# Mutating a minibinder against a DUF104 protein

The target is a DUF104 domain-containing protein from Actinomycetota: MSLRGHTIEQTATLPDGRHVTVHVGVPEDPYIPRRELETVDVELHAGGRVLAAVNTVLDPDQESEALQLAREIKKGLESGELKPTASSIEPLADTLR

The starting design is a 94-residue minibinder: MSWKEFLREKAGADPADLDELERIIRRLEGGGPEVSLSELDREIRAVNRVYNKGKNFHIGASPEEAARVRPILVMLARTLRRLLEKFRELEAAQ

Predicted structure:
Amino acid sequence: MSLRGHTIEQTATLPDGRHVTVHVGVPEDPYIPRRELETVDVELHAGGRVLAAVNTVLDPDQESEALQLAREIKKGLESGELKPTASSIEPLADTLR
Amino acid sequence: MSWKEFLREKAGADPADLDELERIIRRLEGGGPEVSLSELDREIRAVNRVYNKGKNFHIGASPEEAARVRPILVMLARTLRRLLEKFRELEAAQ
């Protein structure tokens, strides 16, 4: 299954009680058609707002790796090992290819 | 202000990554020599780090700031796509 047709969503409850959704999919860019984007993006959402965005080097066809990444981010956010920031999650996204 | 200065001063991008990005852009524009898969991988990651700095600046940006960074983000996304295309071409030729 390809992430060009859908997104992965994982909802984390942080230790302080905030709810953060981990979105993984092909980013939407107003200037570049979606079919021309070659990587998937991780976004952290809370209260209808984007808190952070980290582009990965994962291909849209690497759905298993993307799901694993989303689950690892959720787990880290819930344990408090990860903060809901780009800098905190970026090393996890940078290690998968 | 140049895109390089903007990214360094406003988005907090790493100067070494910005120097690498500038070299990459010049090579791509000039039809420069082929580089290894290992070098392309390094280049893709460097461009991606800068792109992530720009994206996260854009999230918190005022409308004026967003307008300033948007063409830079387009340039970064296109550079990343060109490197990925070259990576796939070289990988297929292996």

The site centers on a target strand, Val50 to Asn55, whose backbone is available for hydrogen bonding. On one flank lie Tyr31 and the acidic Glu36 and Glu38; on the other, Asp94 and Arg97. The binder's third helix follows the strand, while its fourth covers Tyr31 and the glutamates.

Every structure and outcome here is a computer prediction, with binding estimated from a modelled interface rather than measured. Each step mutates the parent, the best design so far.

## Step 1: N48S and N56I

In the third helix, Asn48 hydrogen bonds to the backbone and side chain of target Asn55, and Asn56 to the backbone of target Ala53. With both mutated, predicted affinity falls sharply. No reliable binding pose emerges. Lost hydrogen bonds are a likely cause, though either mutation could be responsible.

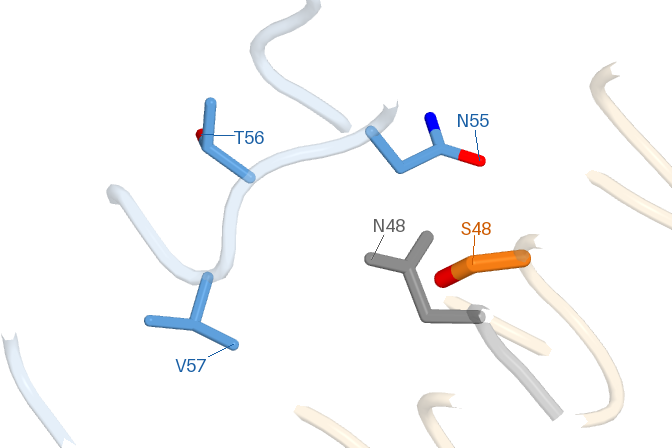
N48S beside target Asn55, Thr56 and Val57, with the old side chain gray, the new one orange and target residues blue. Throughout, dashed lines are the polar contacts of just the one model drawn; some don't hold up in repeat predictions, and the text doesn't count them.

## Step 2: N56I

Here only Asn56, the partner of target Ala53, changes. The design scores far below the parent and again cannot be placed with confidence. Isoleucine's side chain cannot hydrogen bond, so it probably leaves a polar backbone group without a partner.

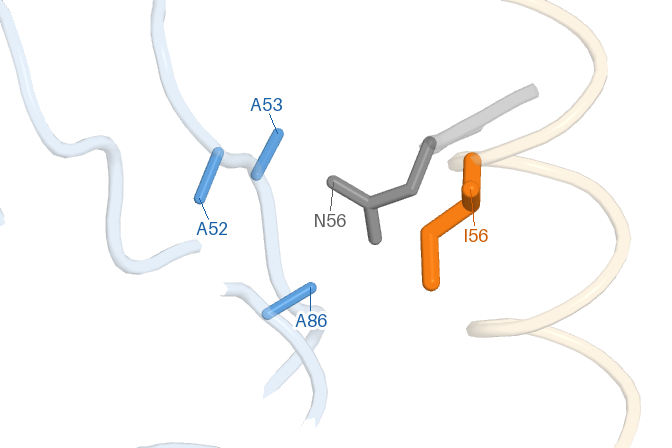
N56I near target Ala52, Ala53 and Ala86.

## Step 3: R45Q and I59Q

Binder Arg45 makes a salt bridge and a backbone hydrogen bond with target Asp94, while Ile59 rests against target Val50, Ala52 and Ala53. Glutamine at both positions greatly decreases predicted affinity. The pose is too uncertain to show whether lost charge or lost hydrophobic contact matters more.

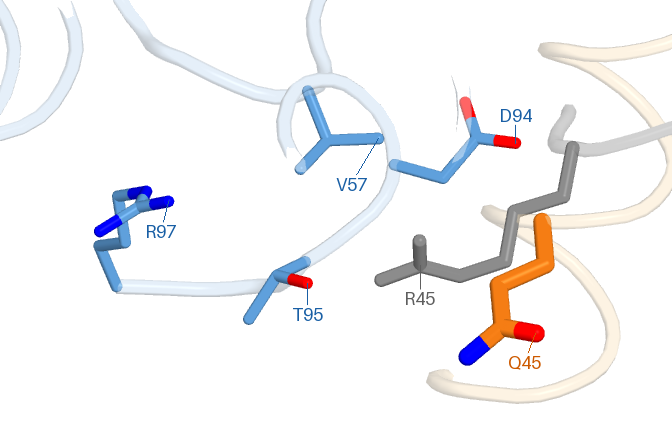
R45Q with target Val57, Asp94 and Arg97.

## Step 4: R45N and N48Y

This pair replaces Arg45, which holds target Asp94, and Asn48, which holds target Asn55. The result is far inferior by the score. The binder shifts: Asn45 has no stable partner, and Tyr48 lies against target Leu37, Thr39 and Asn55, hydrogen bonding to target Asp41. The bulky ring may not fit the original arrangement, although R45N could contribute.

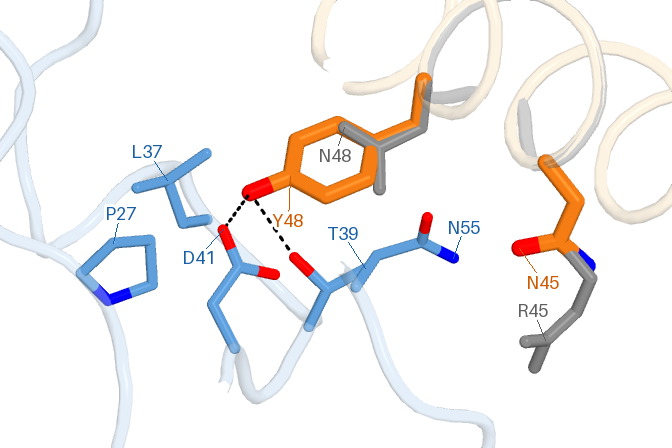
N48Y and R45N, with the old binder laid onto the new pose, near target Leu37, Thr39, Asp41 and Asn55.

## Step 5: N56F and V74W

Aromatic rings replace Asn56, bonded to target Ala53, and the fourth helix's Val74, which touches target Tyr31. Predicted affinity falls steeply, leaving no trustworthy pose. Losing Asn56 could account for this, so the step says little about tryptophan.

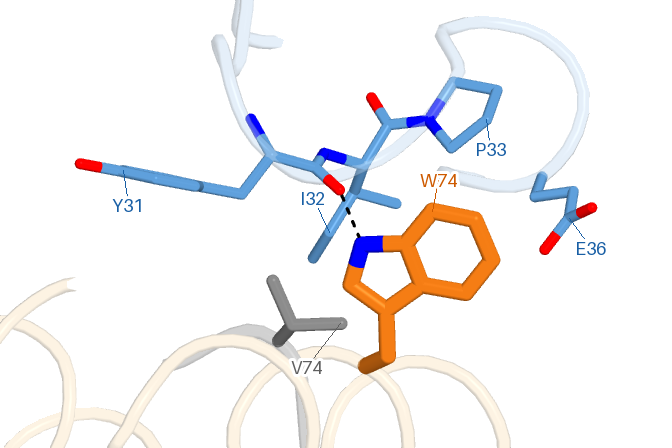
V74W beside target Tyr31, Ile32, Pro33 and Glu36.

## Step 6: L73Y

Leu73, in the fourth helix, has no consistent contact with the target. With tyrosine there, predicted affinity rises, and this design becomes the parent. Tyr73 hydrogen bonds to target Asp29 and leans against target Tyr31. Its longer reach and polar tip probably let it engage a loop that leucine misses. Elsewhere, binder Lys53 gains a salt bridge with target Glu90.

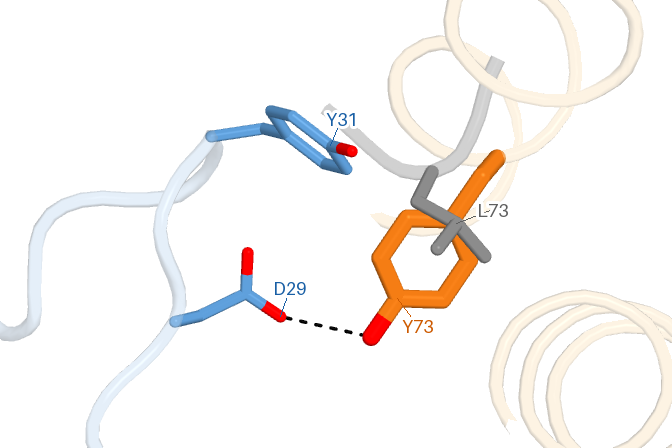
L73Y with target Asp29 and Tyr31.

## Step 7: R49N and N56M

In the third helix, Arg49 pairs with target Asp94, and Asn56 meets target Ala53 and Ala86. Mutating both is expected to reduce affinity greatly. Asn49 loses contact, and Met56 sits against target Ala52 and Ala53 without the hydrogen bond. The pose shifts, also costing binder Asn48 its backbone bond. Hydrophobic contact seems a poor substitute for polar anchoring here.

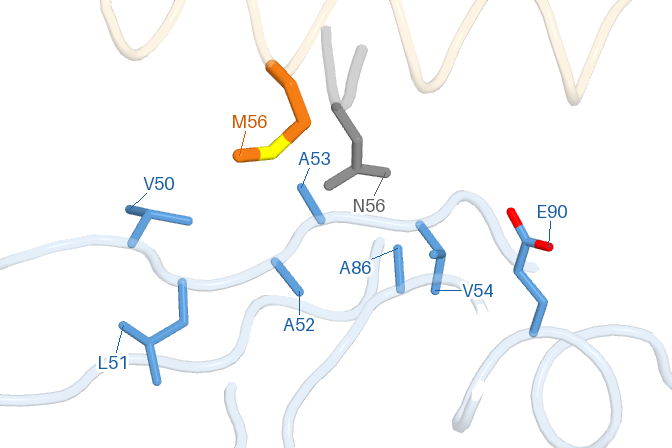
N56M beside target Val50 to Val54, Ala86 and Glu90.

## Step 8: R88K

Arg88, late in the fourth helix, only grazes target Glu38 and Asp59. The lysine variant scores below the parent. Lys88 forms salt bridges with both acids, but contacts with target Tyr31, Ile32 and Leu37 disappear elsewhere. Those losses may outweigh the new charge pairs.

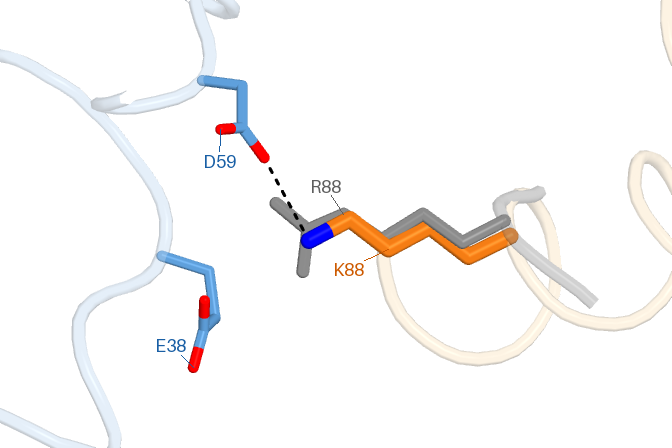
R88K with target Glu38 and Asp59.

## Step 9: R45H and G60D

Binder Arg45 bonds to the backbone of target Asp94 but sits near the similarly charged target Arg97. Gly60, in the same helix, has no regular partner. Predicted affinity increases, and both mutations are carried forward.

His45 rests on target Asp94 and hydrogen bonds to the backbone of target Leu96, while Asp60 makes no lasting contact. Reduced repulsion is a plausible reason, though the two mutations' effects are not separated.

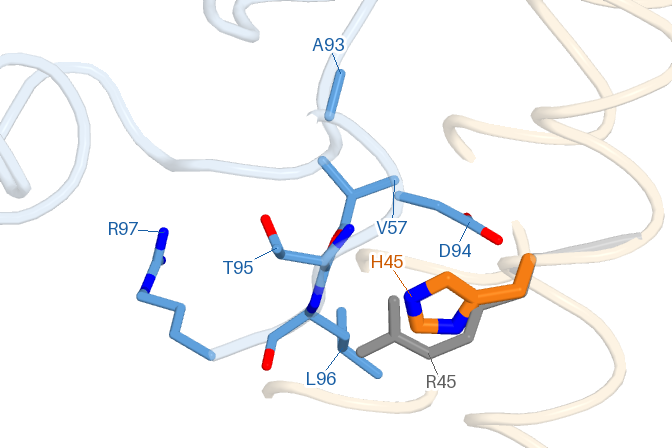
R45H among target Asp94, Leu96 and Arg97.

## Step 10: R49N and R81Y

Binder Arg49 forms a salt bridge with target Asp94, and the fourth helix's Arg81 bonds to the backbone of target Glu36. The double mutant is inferior by the score. Asn49 scarcely reaches its old partner, while Tyr81 contacts target Leu37 and bonds to the backbone of target Glu38. Removing positive charges beside acidic patches may be the cost.

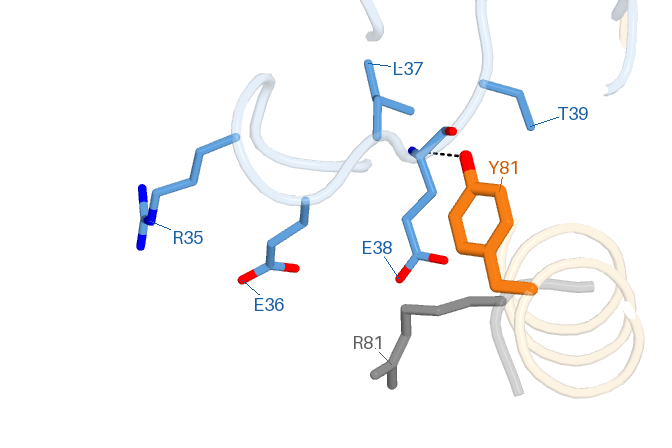
R81Y beside target Glu36, Leu37 and Glu38.

## Step 11: H58L and M75R

His58, late in the third helix, touches target Tyr31; Met75, in the fourth, has no persistent target contact. This design scores above the parent and replaces it. Leu58 still meets target Tyr31, and Arg75 finds no stable partner. Binder Tyr51 now reaches target Ile32, and binder Lys55 pairs with target Asp29. Leucine may suit the aromatic surface better, but an indirect effect of Arg75 is also possible.

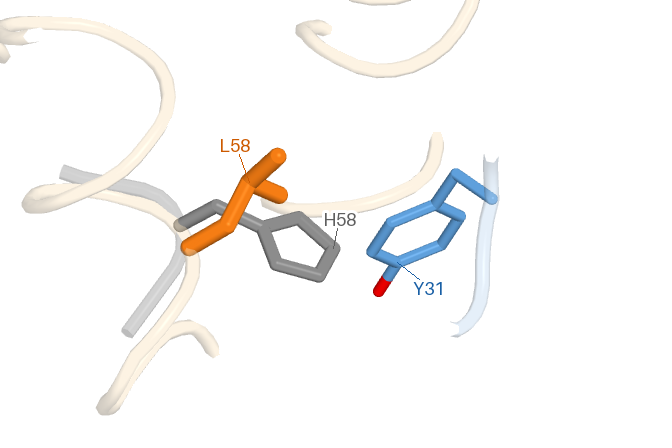
H58L against target Tyr31.

## Step 12: N56L and Y73F

Binder Asn56 bonds to target Ala53, while Tyr73 bonds to target Asp29 and contacts target Tyr31 and Ile32. Predicted affinity decreases sharply. Leu56 only brushes target Ala86, and Phe73 hardly meets target Asp29. Both hydrogen bonds are gone, and earlier steps suggest that losing Asn56 could suffice.

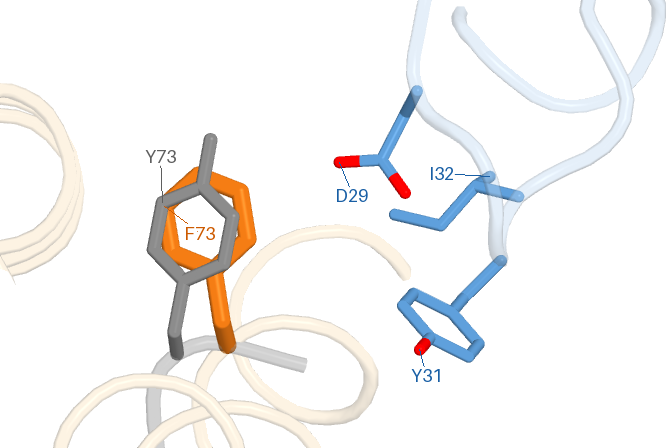
Y73F with target Asp29, Tyr31 and Ile32.

## Step 13: Y73L

This reversion removes the tyrosine lying across target Asp29, Tyr31 and Ile32. Predicted affinity falls. Leu73 keeps only a glancing contact with target Ile32. Together with step 6, this supports a contribution from tyrosine, without separating its ring from its hydroxyl.

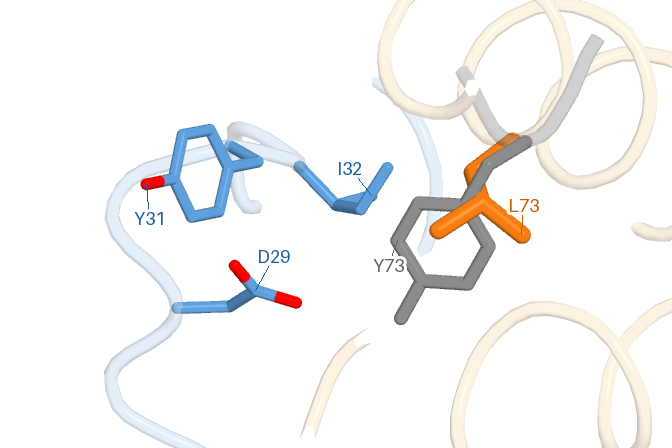
Y73L beside target Asp29, Tyr31 and Ile32.

## Step 14: R78M

The fourth helix's Arg78 makes a salt bridge with target Glu36. Methionine leaves predicted affinity about the same, and the parent stays. Met78 has little contact with the glutamate, suggesting that this bridge adds little, as is common when water competes for the charges.

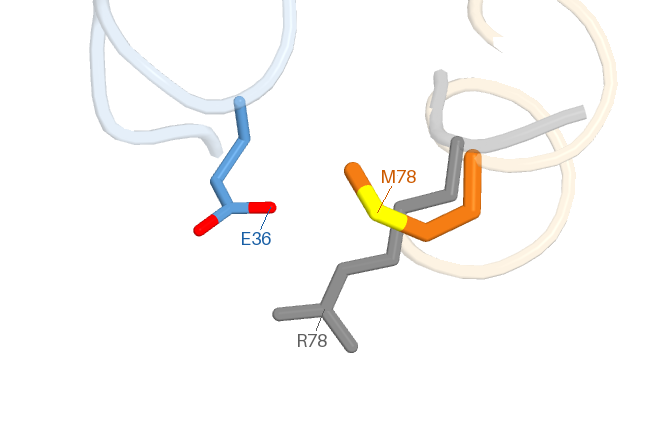
R78M near target Glu36.

## Step 15: H45R and L58Y

Binder His45 contacts target Asp94 and Leu96, and Leu58 lies on target Tyr31. The variant scores far below the parent. Arg45 bonds to the backbone of target Asp94, Tyr58 only skims target Tyr31, and the salt bridge to target Glu90 is lost. Either larger side chain could be unsettling the third helix's fit.

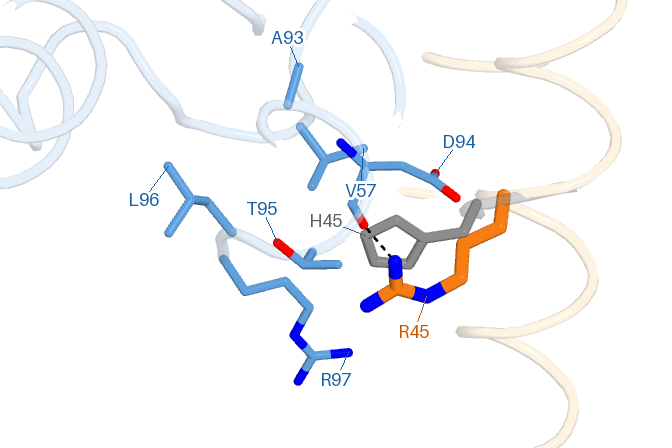
H45R among target Asp94, Leu96 and Arg97.

## Step 16: L58W and R78A

These mutations replace Leu58, against target Tyr31, and Arg78, paired with target Glu36. They are expected to reduce affinity substantially. Trp58 retains its contact, Ala78 has none, and interactions with target Ile32, Asn55 and Leu96 are lost elsewhere. Since R78M is tolerated, tryptophan's bulk is the likelier cause, though alanine is not tested alone.

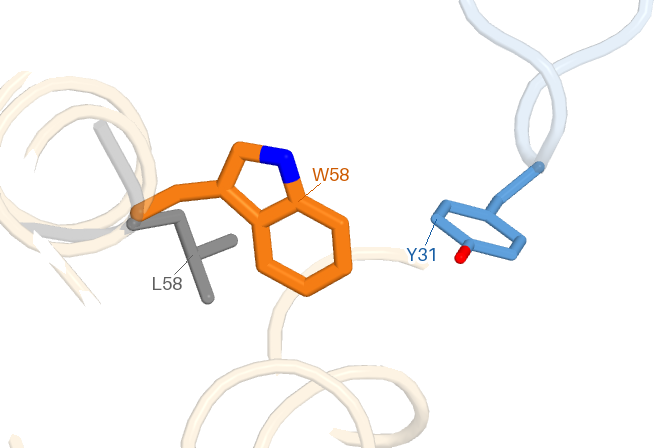
L58W against target Tyr31.

## Step 17: H45I

Binder His45 rests on target Asp94 and bonds to the backbone of target Leu96. The isoleucine variant scores roughly level with the parent and is not kept. Ile45 makes only faint contact with target Asp94, so histidine's hydrogen bond looks dispensable. Any benefit from this position in step 9 may come from removing arginine.

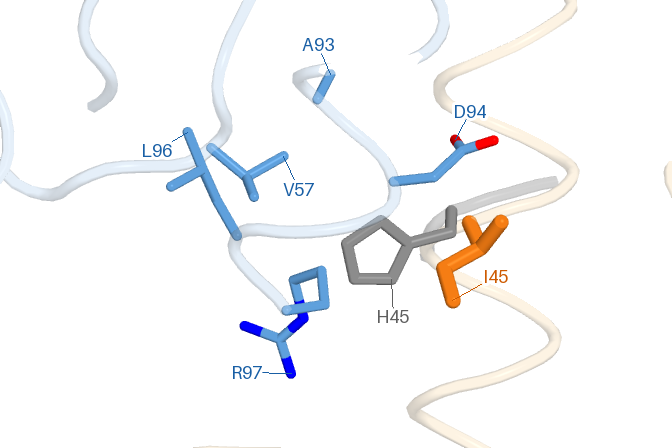
H45I with target Asp94, Leu96 and Arg97.

## Step 18: L80F

Leu80, in the fourth helix, lightly touches target Asn55 and Val57. Predicted affinity is essentially unchanged, so the parent is retained. Phe80 settles against target Thr39 and Asn55. Binder Asn52 gains hydrogen bonds while binder His45 and Asn48 lose their bonds to the target backbone, and these changes may cancel.

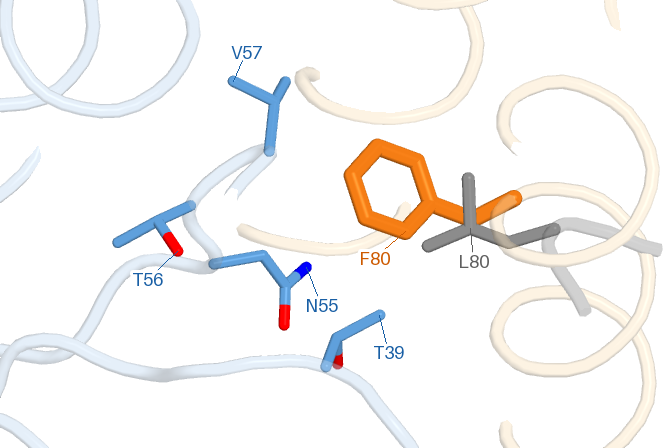
L80F near target Thr39, Asn55 and Val57.

## The final design

The best design comes from step 11: MSWKEFLREKAGADPADLDELERIIRRLEGGGPEVSLSELDREIHAVNRVYNKGKNFLIDASPEEAARVRPIYVRLARTLRRLLEKFRELEAAQ

It carries R45H, H58L, G60D, L73Y and M75R, and its predicted affinity is far above that of the starting design.

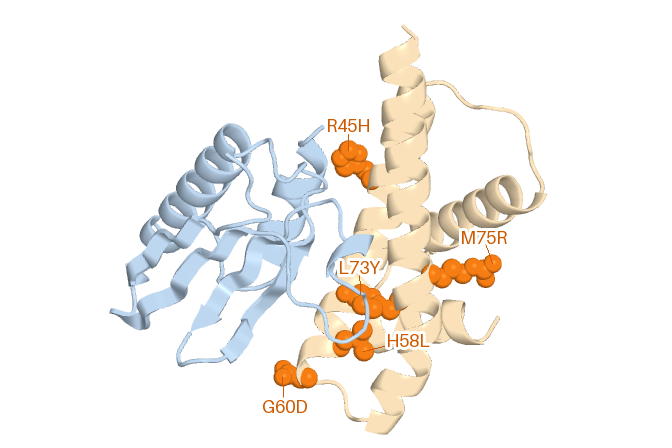
The final complex, with the target pale blue, the binder pale orange and side chains that differ from the start as orange spheres.

## What this target wants from a binder

The predictions favor small amide side chains along the target strand. Binder Asn48 and Asn52 hydrogen bond to the backbone of target Asn55, and Asn56 to that of target Ala53. The evidence is strongest for Asn56: every design with a hydrophobic replacement scores far below its parent. Asn48 changes only in pairs, and Asn52 is never mutated.

At the target loop containing Asp29, Tyr31 and Ile32, they favor tyrosine at binder position 73, offering both a ring and a hydrogen bond. Leucine appears to suit position 58, where designs with tyrosine or tryptophan fare poorly, each alongside a second mutation.

Near target Arg97, histidine and isoleucine serve about equally at binder position 45, and arginine seems best avoided. Basic binder residues complement the target's acids elsewhere, but individual salt bridges are a weak guide: Arg78's is dispensable, and Lys88's come with lower predicted affinity. Overall, the predictions favor engaging the loop while preserving the hydrogen bonds to the strand, and disfavor bulky replacements that disturb either.